# Antibody variants against the addiction module toxin RelE from Thiotrichales

Target sequence: MWQTVTETPTFSKIADKFLDEVTKEELIEYIANNPTAGDIIQGTGGCRKLRWKRAGTGKSSGIRTIYYFYNEQNPIYLLLAYPKSVIDNITDETKNILKQSVSKLKGGML

Starting antibody Fv, numbered sequentially along each chain: VH: EVQLQQSGPELEKPGASVKISCKASGYTFTIFYMNWVKQSNGKSLEWIGNINPENGTASYNQKFKGRATLTVDKSSSTAYMQLKSLTSEDSAVYYCARFSFKRTYKNYWGQGTTLTVSS VL: DIQMTQSPASLSASVGETVTITCRASKNINSYFAWYQQKQGKSPQLLVYNANKLAEGVPSRFSGSGSGTQFSLKINSLQPEDFGSYYCQHRSKYTATFGGGTKLEIK

Structure prediction before any mutation:
């Protein structure tokens, strides 16, 4: 079954700001086909972090995507994006927010 | 700009084989599956199969299994669909397509390749 | 493996009318379902994805609904540019299946 990918509004706003349409399409397709490629972030209830290259901005820099994958029967949730140049690592407060978000998402999962 | 450029029209005899190409540009070829679709009489659409360009693994509609072969050439970003043992029922327009079901995705279709199979 | 049954096969309507096209899947496909529009001489174009989401640039007079096995496309207040053919589609990672199509003609 093809893995559905769902964007949160927060993810969409940042991704649309920093990625052109083609690069964003490639990121989403890559995650859909490789849901375990990102590294698990401790303290988030299972969120993963994947680095993706920006294009179309005139500057080459990494963007980090935080997403949640539980199993193939549920959507992959794209939760957050940020450029490394702005944030080196996510804070413990952000990790707790992600954990709460994951808890709510798991409550509706198969 | 994403583009899928297909090879030109083909005229073949029954029993022959044909190979249609689809050159992709404007995106990273290996990330997306390439799909092939047959359209008969300008109406019915039939999915032939798809291929993962990263590793060359293909899946086929049972109706076409054994007659259709999907391949890719990563160095030229080109996908191929070969049909063998042609009959007049294979006369159709054949499309390559990159499908999407996401808001930020777009479906991209080649321009179509007309195949005519006649005695 | 999955069959998509689309109806009607053809439909005549006047500009300004509202029409509905339906598609039934032989198995539960959740919302892995799309609608395509094809105008004469052109390749099919995505109209609705995930059963009820409009593709970019599609007018709001189009709406998709349904999940599981029953799906509908509704076109309110038909415009001249809406006449053509419509196809439903289910797609998974390893398969895709189209419905038989609906030709929408001007009455």
């Amino acid at each position: 079954m093809w893995q559905t990918v769902t964007e949160t509004p927060t993810f969409s706003k940042i991704a649309d700001k920093f990625l052109d349409e083609v690069t964003k399409e490639e990121l989403i397709e890559y995650i859909a086909n490789n849901p375990t490629a990102g590294d698990i972030i401790q303290g988030t209830g299972g969120c993963r972090k994947l680095r993706w290259k920006r294009a179309g901005t005139g500057k080459s820099s990494g963007i980090r995507t935080i997403y949640y994958f539980y199993n193939e029967q549920n959507p992959i949730y794209l939760l957050l994006a940020y450029p490394k140049s702005v944030i080196d690592n996510i804070t413990d407060e952000t990790k707790n927010i992600l954990k709460q978000s994951v808890s709510k998402l798991k409550g509706g999962m198969l | 700009e994403v583009q899928l450029q297909q090879s030109g029209p083909e005229l073949e005899k029954p029993g022959a084989s044909v190979k249609i190409s689809c050159k992709a540009s404007g995106y990273t070829f290996t990330i997306f599956y390439m799909n092939w679709v047959k359209q008969s009489n300008g109406k019915s659409l039939e999915w032939i199969g798809n291929i993962n360009p990263e590793n060359g693994t293909a899946s086929y509609n049972q109706k076409f299994k054994g007659r259709a072969t999907l391949t890719v050439d990563k160095s030229s970003s080109t996908a191929y669909m070969q049909l063998k043992s042609l009959t007049s029922e294979d006369s159709a327009v054949y499309y390559c397509a990159r499908f999407s079901f996401k808001r930020t995705y777009k479906n991209y279709w080649g321009q179509g390749t007309t195949l005519t199979v006649s005695s | 493996d999955i069959q998509m049954t689309q109806s009607p096969a053809s439909l005549s309507a006047s500009v300004g009318e509202t029409v509905t096209i339906t598609c039934r899947a032989s198995k539960n496909i959740n919302s892995y379902f799309a609608w395509y529009q094809q105008k004469q001489g052109k390749s099919p174009q995505l109209l609705v994805y995930n059963a009820n989401k409009l593709a970019e640039g599609v007018p709001s007079r189009f709406s998709g609904s349904g999940s599981g096995t029953q799906f509908s496309l509704k076109i309110n207040s038909l415009q001249p540019e809406d006449f053509g053919s419509y196809y439903c589609q289910h797609r998974s990672k390893y398969t895709a299946t189209f419905g038989g199509g609906t030709k929408l003609e001007i009455k």

All structures and binding effects here are computed, and only experiments could confirm them.

## Tyrosine in place of heavy Lys106 and light Lys93

Q: Can aromatic rings stand in for these CDR3 lysines?

A: The calculation strongly disfavors them, so the starting design remains the current lead. Heavy Lys106 pairs with target Glu21, and light Lys93 rests on target Trp2. The variant has no reliable pose, leaving the cause unclear.

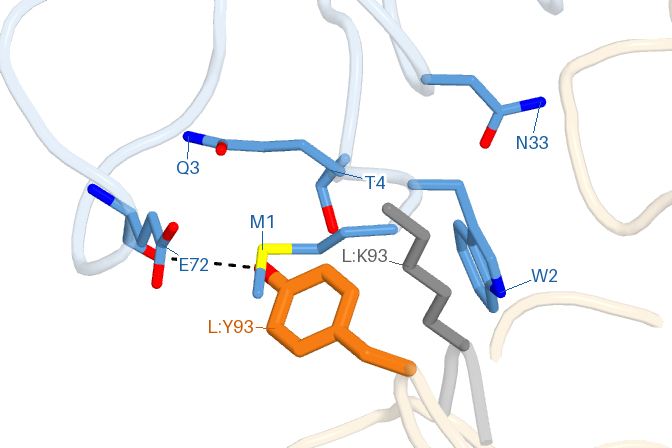
Tyrosine (orange) in place of light Lys93 (gray), with target residues (blue) including Trp2, Asn33 and Glu72. These views use one predicted model apiece and draw its polar contacts as dashes; only those that persist from model to model count as bonds in the text.

## Arginine in place of heavy Phe32, tyrosine in place of heavy Lys102

Q: What follows when CDR-H1 gains a charge and CDR-H3 loses one?

A: The pair is predicted to be harmful. Phe32 lies across target Glu25, Glu26 and Glu29, whereas arginine keeps only Glu29, forming a salt bridge. Tyr102 adds target Glu7 and Ile28 contacts but lacks lysine's hydrogen bond to the Val5 backbone. The pose shifts, breaking heavy Arg98's bridge to target Glu25.

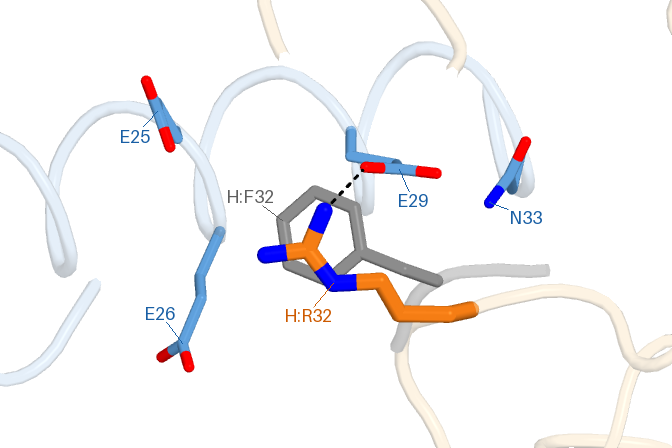
Arginine in place of heavy Phe32, with target Glu25, Glu26 and Glu29.

## Leucine in place of heavy Thr28, lysine in place of light Ser92

Q: Are these small hydroxyl side chains replaceable?

A: This variant is strongly disfavored, and its pose is uncertain. Thr28, in CDR-H1, hydrogen-bonds to target Glu26 through backbone and side chain, and leucine cannot supply the latter. Ser92, in CDR-L3, only grazes target Trp2.

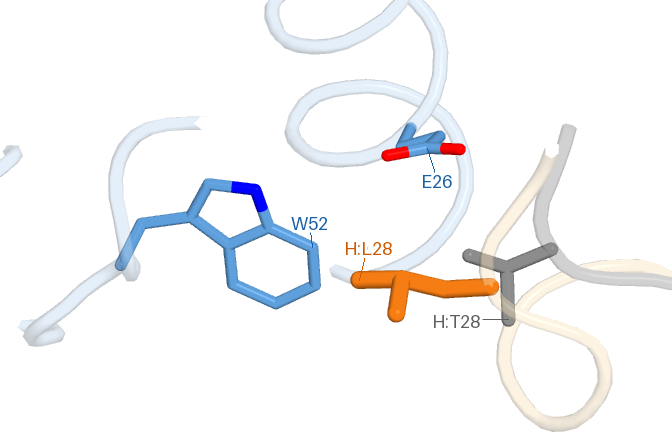
Leucine in place of heavy Thr28, with target Glu26 and Trp52.

## Threonine in place of heavy Tyr33, lysine in place of light Ser92

Q: How do replacements beside target Trp2 fare?

A: The calculation disfavors these. Tyr33's ring sits against Trp2 and Ser92 brushes it, but neither successor holds a target contact. Lost cover for the tryptophan may be the cost.

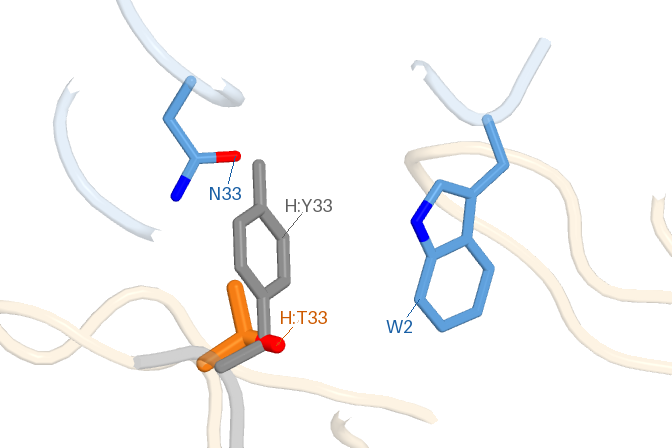
Threonine in place of heavy Tyr33, with target Trp2 and Asn33.

## Proline in place of light Arg91, threonine in place of light Ser92

Q: Does this stretch of CDR-L3 accept new shapes?

A: The change is predicted to be harmless, though the lead stays. Both original residues merely skim target Trp2. Threonine still does and proline does not, so little seems at stake.

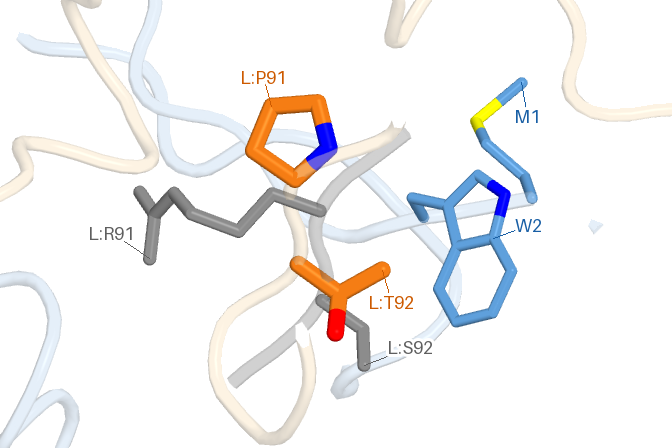
Proline and threonine in place of light Arg91 and Ser92, with target Met1 and Trp2.

## Asparagine in place of heavy Phe32, histidine in place of light Lys93

Q: What do hydrogen-bonding groups offer here?

A: The calculation finds no real difference. Asn32 trades phenylalanine's broad packing for hydrogen bonds to target Glu29 and Asn33. His93 keeps target Trp2 and also bonds to Asn33. The shifted pose loses heavy Arg98's salt bridge, so gains and losses may cancel.

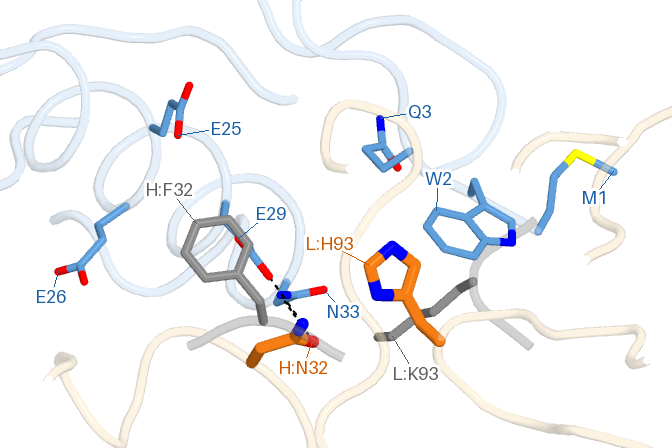
Asparagine in place of heavy Phe32 and histidine in place of light Lys93, with target Trp2, Glu29 and Asn33.

## Lysine in place of heavy Tyr105, tryptophan in place of light Lys93

Q: What if a ring and a charge trade loops?

A: The predicted harm is large. Neither residue at heavy 105 holds the target, and Trp93 meets target Trp2 just as lysine does. The contacts do not explain the drop.

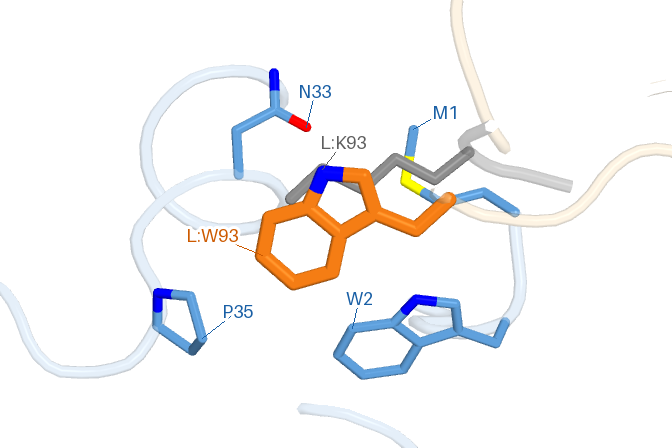
Tryptophan in place of light Lys93, with target Trp2, Asn33 and Pro35.

## Phenylalanine in place of heavy Tyr27, serine in place of light Arg91

Q: Do these peripheral side chains matter?

A: Replacing them is predicted to be harmless, without improving the lead. Either ring at 27 brushes target Val22 and Glu26, so the hydroxyl looks dispensable. Ser91 gives up only a faint touch on target Trp2.

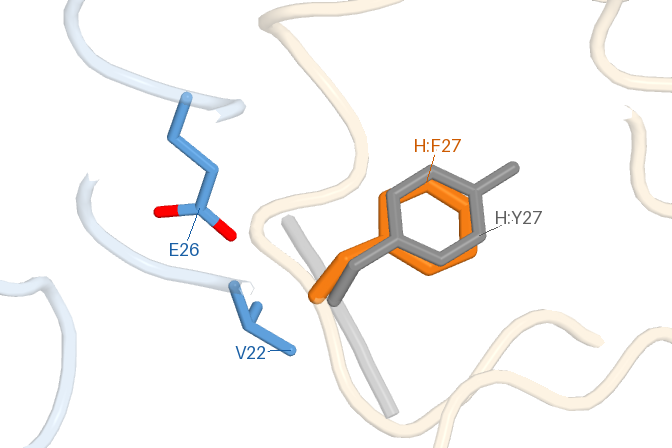
Phenylalanine in place of heavy Tyr27, with target Val22 and Glu26.

## Phenylalanine in place of heavy Tyr27, leucine in place of heavy Thr28

Q: Does a more hydrophobic CDR-H1 suit target Glu26?

A: It is heavily disfavored by the calculation. Leu28 keeps the backbone hydrogen bond but offers the carboxylate a hydrocarbon instead of a hydroxyl. Since Phe27 is tolerated in the previous variant, leucine is the likelier cause.

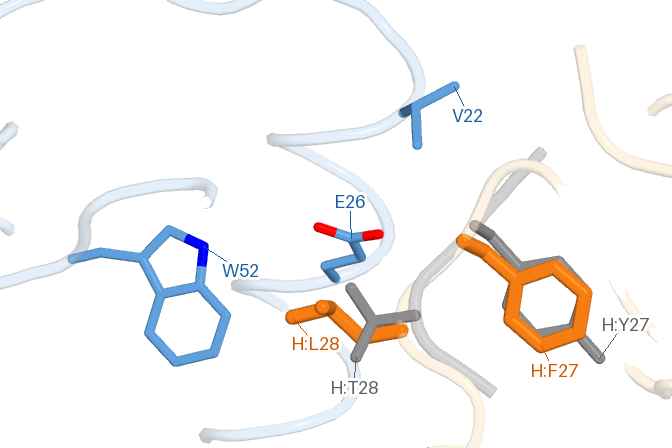
Phenylalanine and leucine in place of heavy Tyr27 and Thr28, with target Val22 and Glu26.

## Asparagine in place of heavy Tyr27, phenylalanine in place of light Arg91

Q: What happens when one site loses a ring and another gains one?

A: The variant is predicted to be very harmful. Yet faint contacts become firmer: Asn27 presses on target Glu26, while Phe91 lies against target Trp2 and bonds to its backbone. The cost may lie within the antibody's loops, since these contacts cannot account for it.

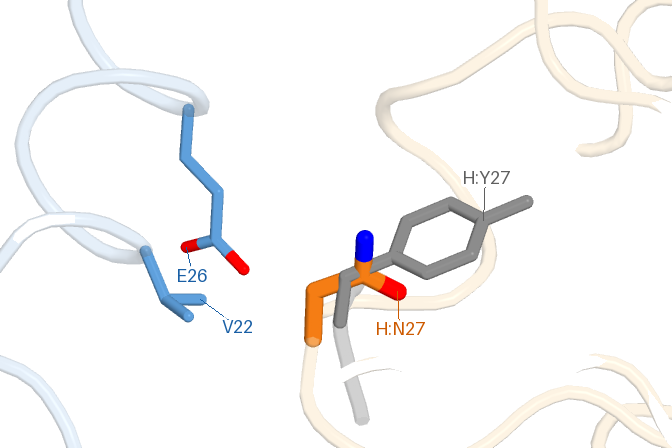
Asparagine in place of heavy Tyr27, with target Val22 and Glu26.

## Serine in place of heavy Thr104, threonine in place of heavy Tyr105

Q: How does CDR-H3 respond to smaller side chains?

A: The predicted effect is neutral, and the starting design still leads. Position 104 loses a glancing contact with target Glu25, while 105 gains equally tenuous ones with Glu21 and Glu25.

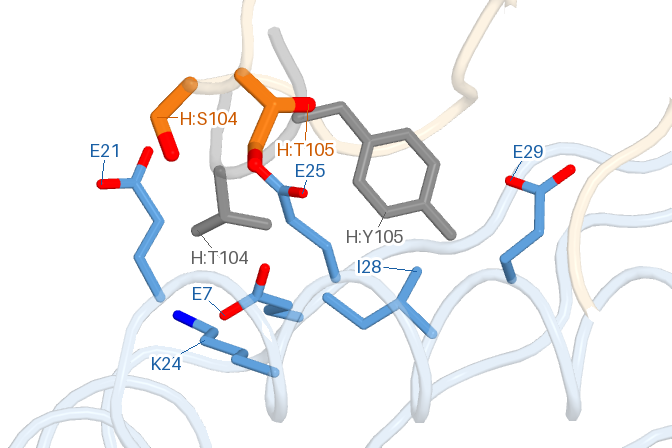
Serine and threonine in place of heavy Thr104 and Tyr105, with target Glu21 and Glu25.

## Arginine in place of heavy Phe32, aspartate in place of heavy Lys106

Q: How does rearranging charge affect the fit to the target's glutamates?

A: The calculation disfavors it. Arg32 again bridges to target Glu29, but aspartate cannot continue lysine's pairing with Glu21. The pose moves and heavy Thr28 loses its hydrogen bonds to target Glu26, perhaps outweighing new CDR-H2 bonds to target Tyr30 and Asn34.

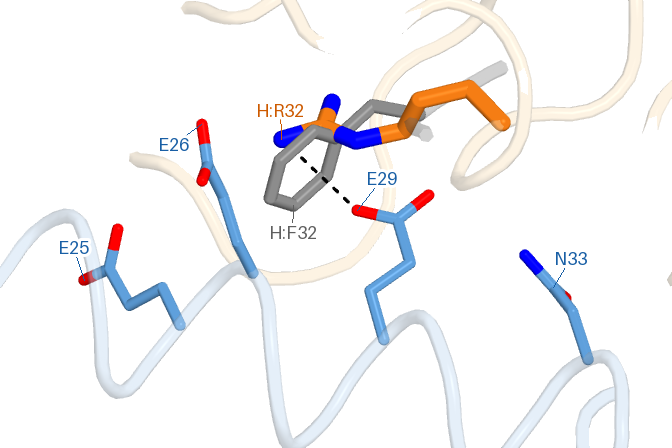
Arginine in place of heavy Phe32, with target Glu25, Glu26 and Glu29.

## Proline in place of heavy Arg103, arginine in place of heavy Thr104

Q: What comes of moving an arginine along CDR-H3 and inserting a rigid residue where it stood?

A: This is predicted to be helpful, and the variant becomes the current lead. Position 103 holds no target contact before or after, and Arg104 even approaches the like-charged target Lys24. The benefit is probably indirect, perhaps from proline restricting the loop. In the shifted pose, heavy Ser100 bonds to target Glu25, heavy Phe101 and Tyr33 meet target Thr4 and Asn33 respectively, and light Glu56 escapes target Glu21.

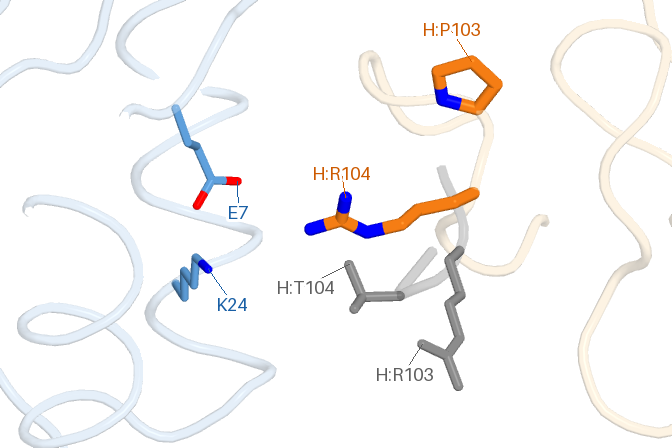
Proline and arginine in place of heavy Arg103 and Thr104, with target Glu7 and Lys24 and the old binder overlaid on the new pose.

## Glutamine in place of heavy Thr28, phenylalanine in place of light Arg91

Q: Does the new lead accept a longer polar residue and an added ring?

A: The pair is disfavored. Gln28 touches target Glu26 without threonine's hydrogen bonds. Phe91 firms up the contact with target Trp2, but heavy Ser100 loses target Glu25 and heavy Phe101 leaves target Thr4 and Val5.

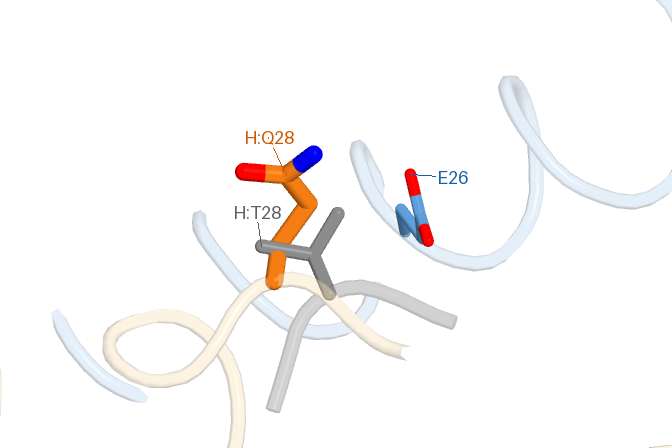
Glutamine in place of heavy Thr28, with target Glu26.

## Leucine in place of heavy Phe32, asparagine in place of heavy Lys102

Q: Will more compact residues serve at these sites?

A: The calculation weighs heavily against them and finds no dependable pose. In the lead, Phe32 spans the target's helical glutamates, while Lys102 pairs with target Glu7 and rests on Ile28. Losing either the ring or the charge could be responsible.

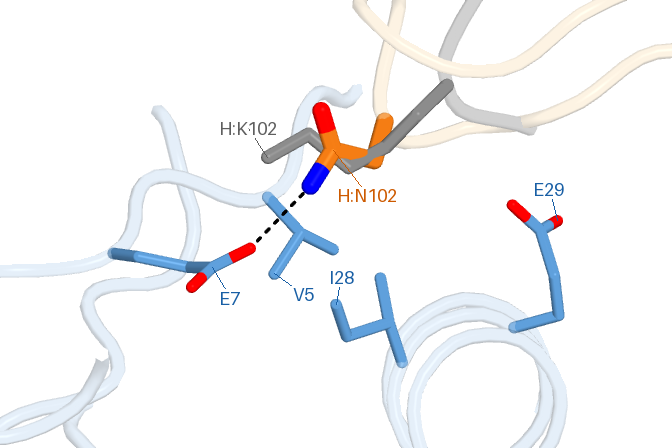
Asparagine in place of heavy Lys102, with target Glu7 and Ile28.

## Asparagine in place of light Tyr32, tryptophan in place of light Ser92

Q: Can aromatic bulk move from CDR-L1 to CDR-L3?

A: The move is predicted to be very harmful. In the lead both residues lie against target Trp2, and Tyr32 also covers Thr4. Asn32 only hydrogen-bonds to Thr4, and Trp92 finds no stable partner. Uncovering Trp2 plausibly hurts, as may light Glu56's return toward target Glu21.

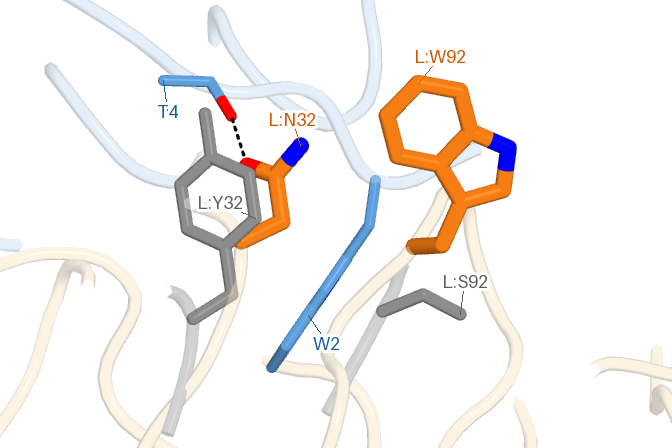
Asparagine and tryptophan in place of light Tyr32 and Ser92, with target Trp2 and Thr4.

## Valine in place of heavy Ile31, leucine in place of heavy Tyr105

Q: What do smaller hydrophobic residues do in CDR-H1 and CDR-H3?

A: The calculation strongly favors them, and the lead adopts both. Val31 keeps isoleucine's contacts with target Glu26, Glu29, Asn33 and Trp52 and adds Tyr30. Leu105 rests on target Glu25 as tyrosine does. Heavy Asn52 and Glu54 gain hydrogen bonds to target Asn33, Asn34 and Tyr30, while heavy Phe32, Arg98 and Ser100 release Glu25. Trimming may allow a closer fit, but neither replacement can be credited alone.

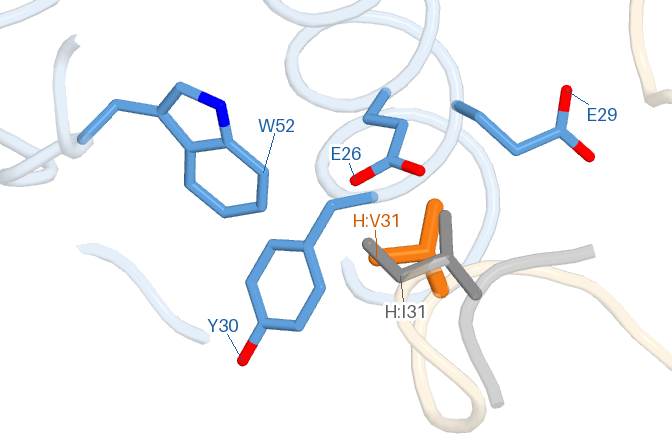
Valine in place of heavy Ile31, with target Glu26, Glu29, Tyr30 and Trp52.

## The best design and what the target wants

The best design carries heavy Val31, Pro103, Arg104 and Leu105. It is strongly favored over the start, with a confidently predicted interface.

Final sequence: VH: EVQLQQSGPELEKPGASVKISCKASGYTFTVFYMNWVKQSNGKSLEWIGNINPENGTASYNQKFKGRATLTVDKSSSTAYMQLKSLTSEDSAVYYCARFSFKPRLKNYWGQGTTLTVSS VL: DIQMTQSPASLSASVGETVTITCRASKNINSYFAWYQQKQGKSPQLLVYNANKLAEGVPSRFSGSGSGTQFSLKINSLQPEDFGSYYCQHRSKYTATFGGGTKLEIK

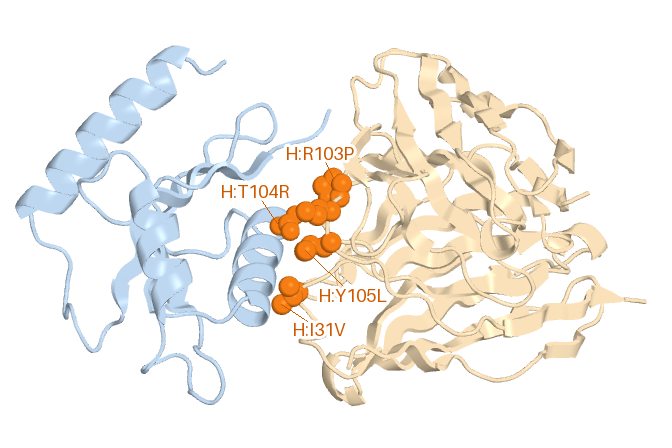
The final complex, with the target pale blue, the antibody pale orange and the changed side chains as orange spheres.

Because replacements come in pairs, preferences at single positions are inferences. Along the target's helix, the predictions favor threonine at heavy 28 to hydrogen-bond with Glu26, compact hydrophobic residues at heavy 31 and 105, and rings at heavy 32 and 33, although asparagine at 32 is tolerated. Polar heavy Asn52 and Glu54 suit target Tyr30, Asn33 and Asn34.

In CDR-H3, they favor the Pro103–Arg104 pair, with Ser100 bonding to target Glu29 and Phe101 covering target Gln3, Thr4, Val5 and Ala32. On the light chain, they favor Tyr32 and a small residue at 92 against target Trp2, with Lys93 and Tyr94 engaging target Glu72.

The calculation disfavors variants with leucine or glutamine at heavy 28, arginine or leucine at heavy 32, replacements of heavy Lys102 or Lys106, or large aromatic residues at light 91 to 93. An added salt bridge or ring contact does not by itself improve predicted binding.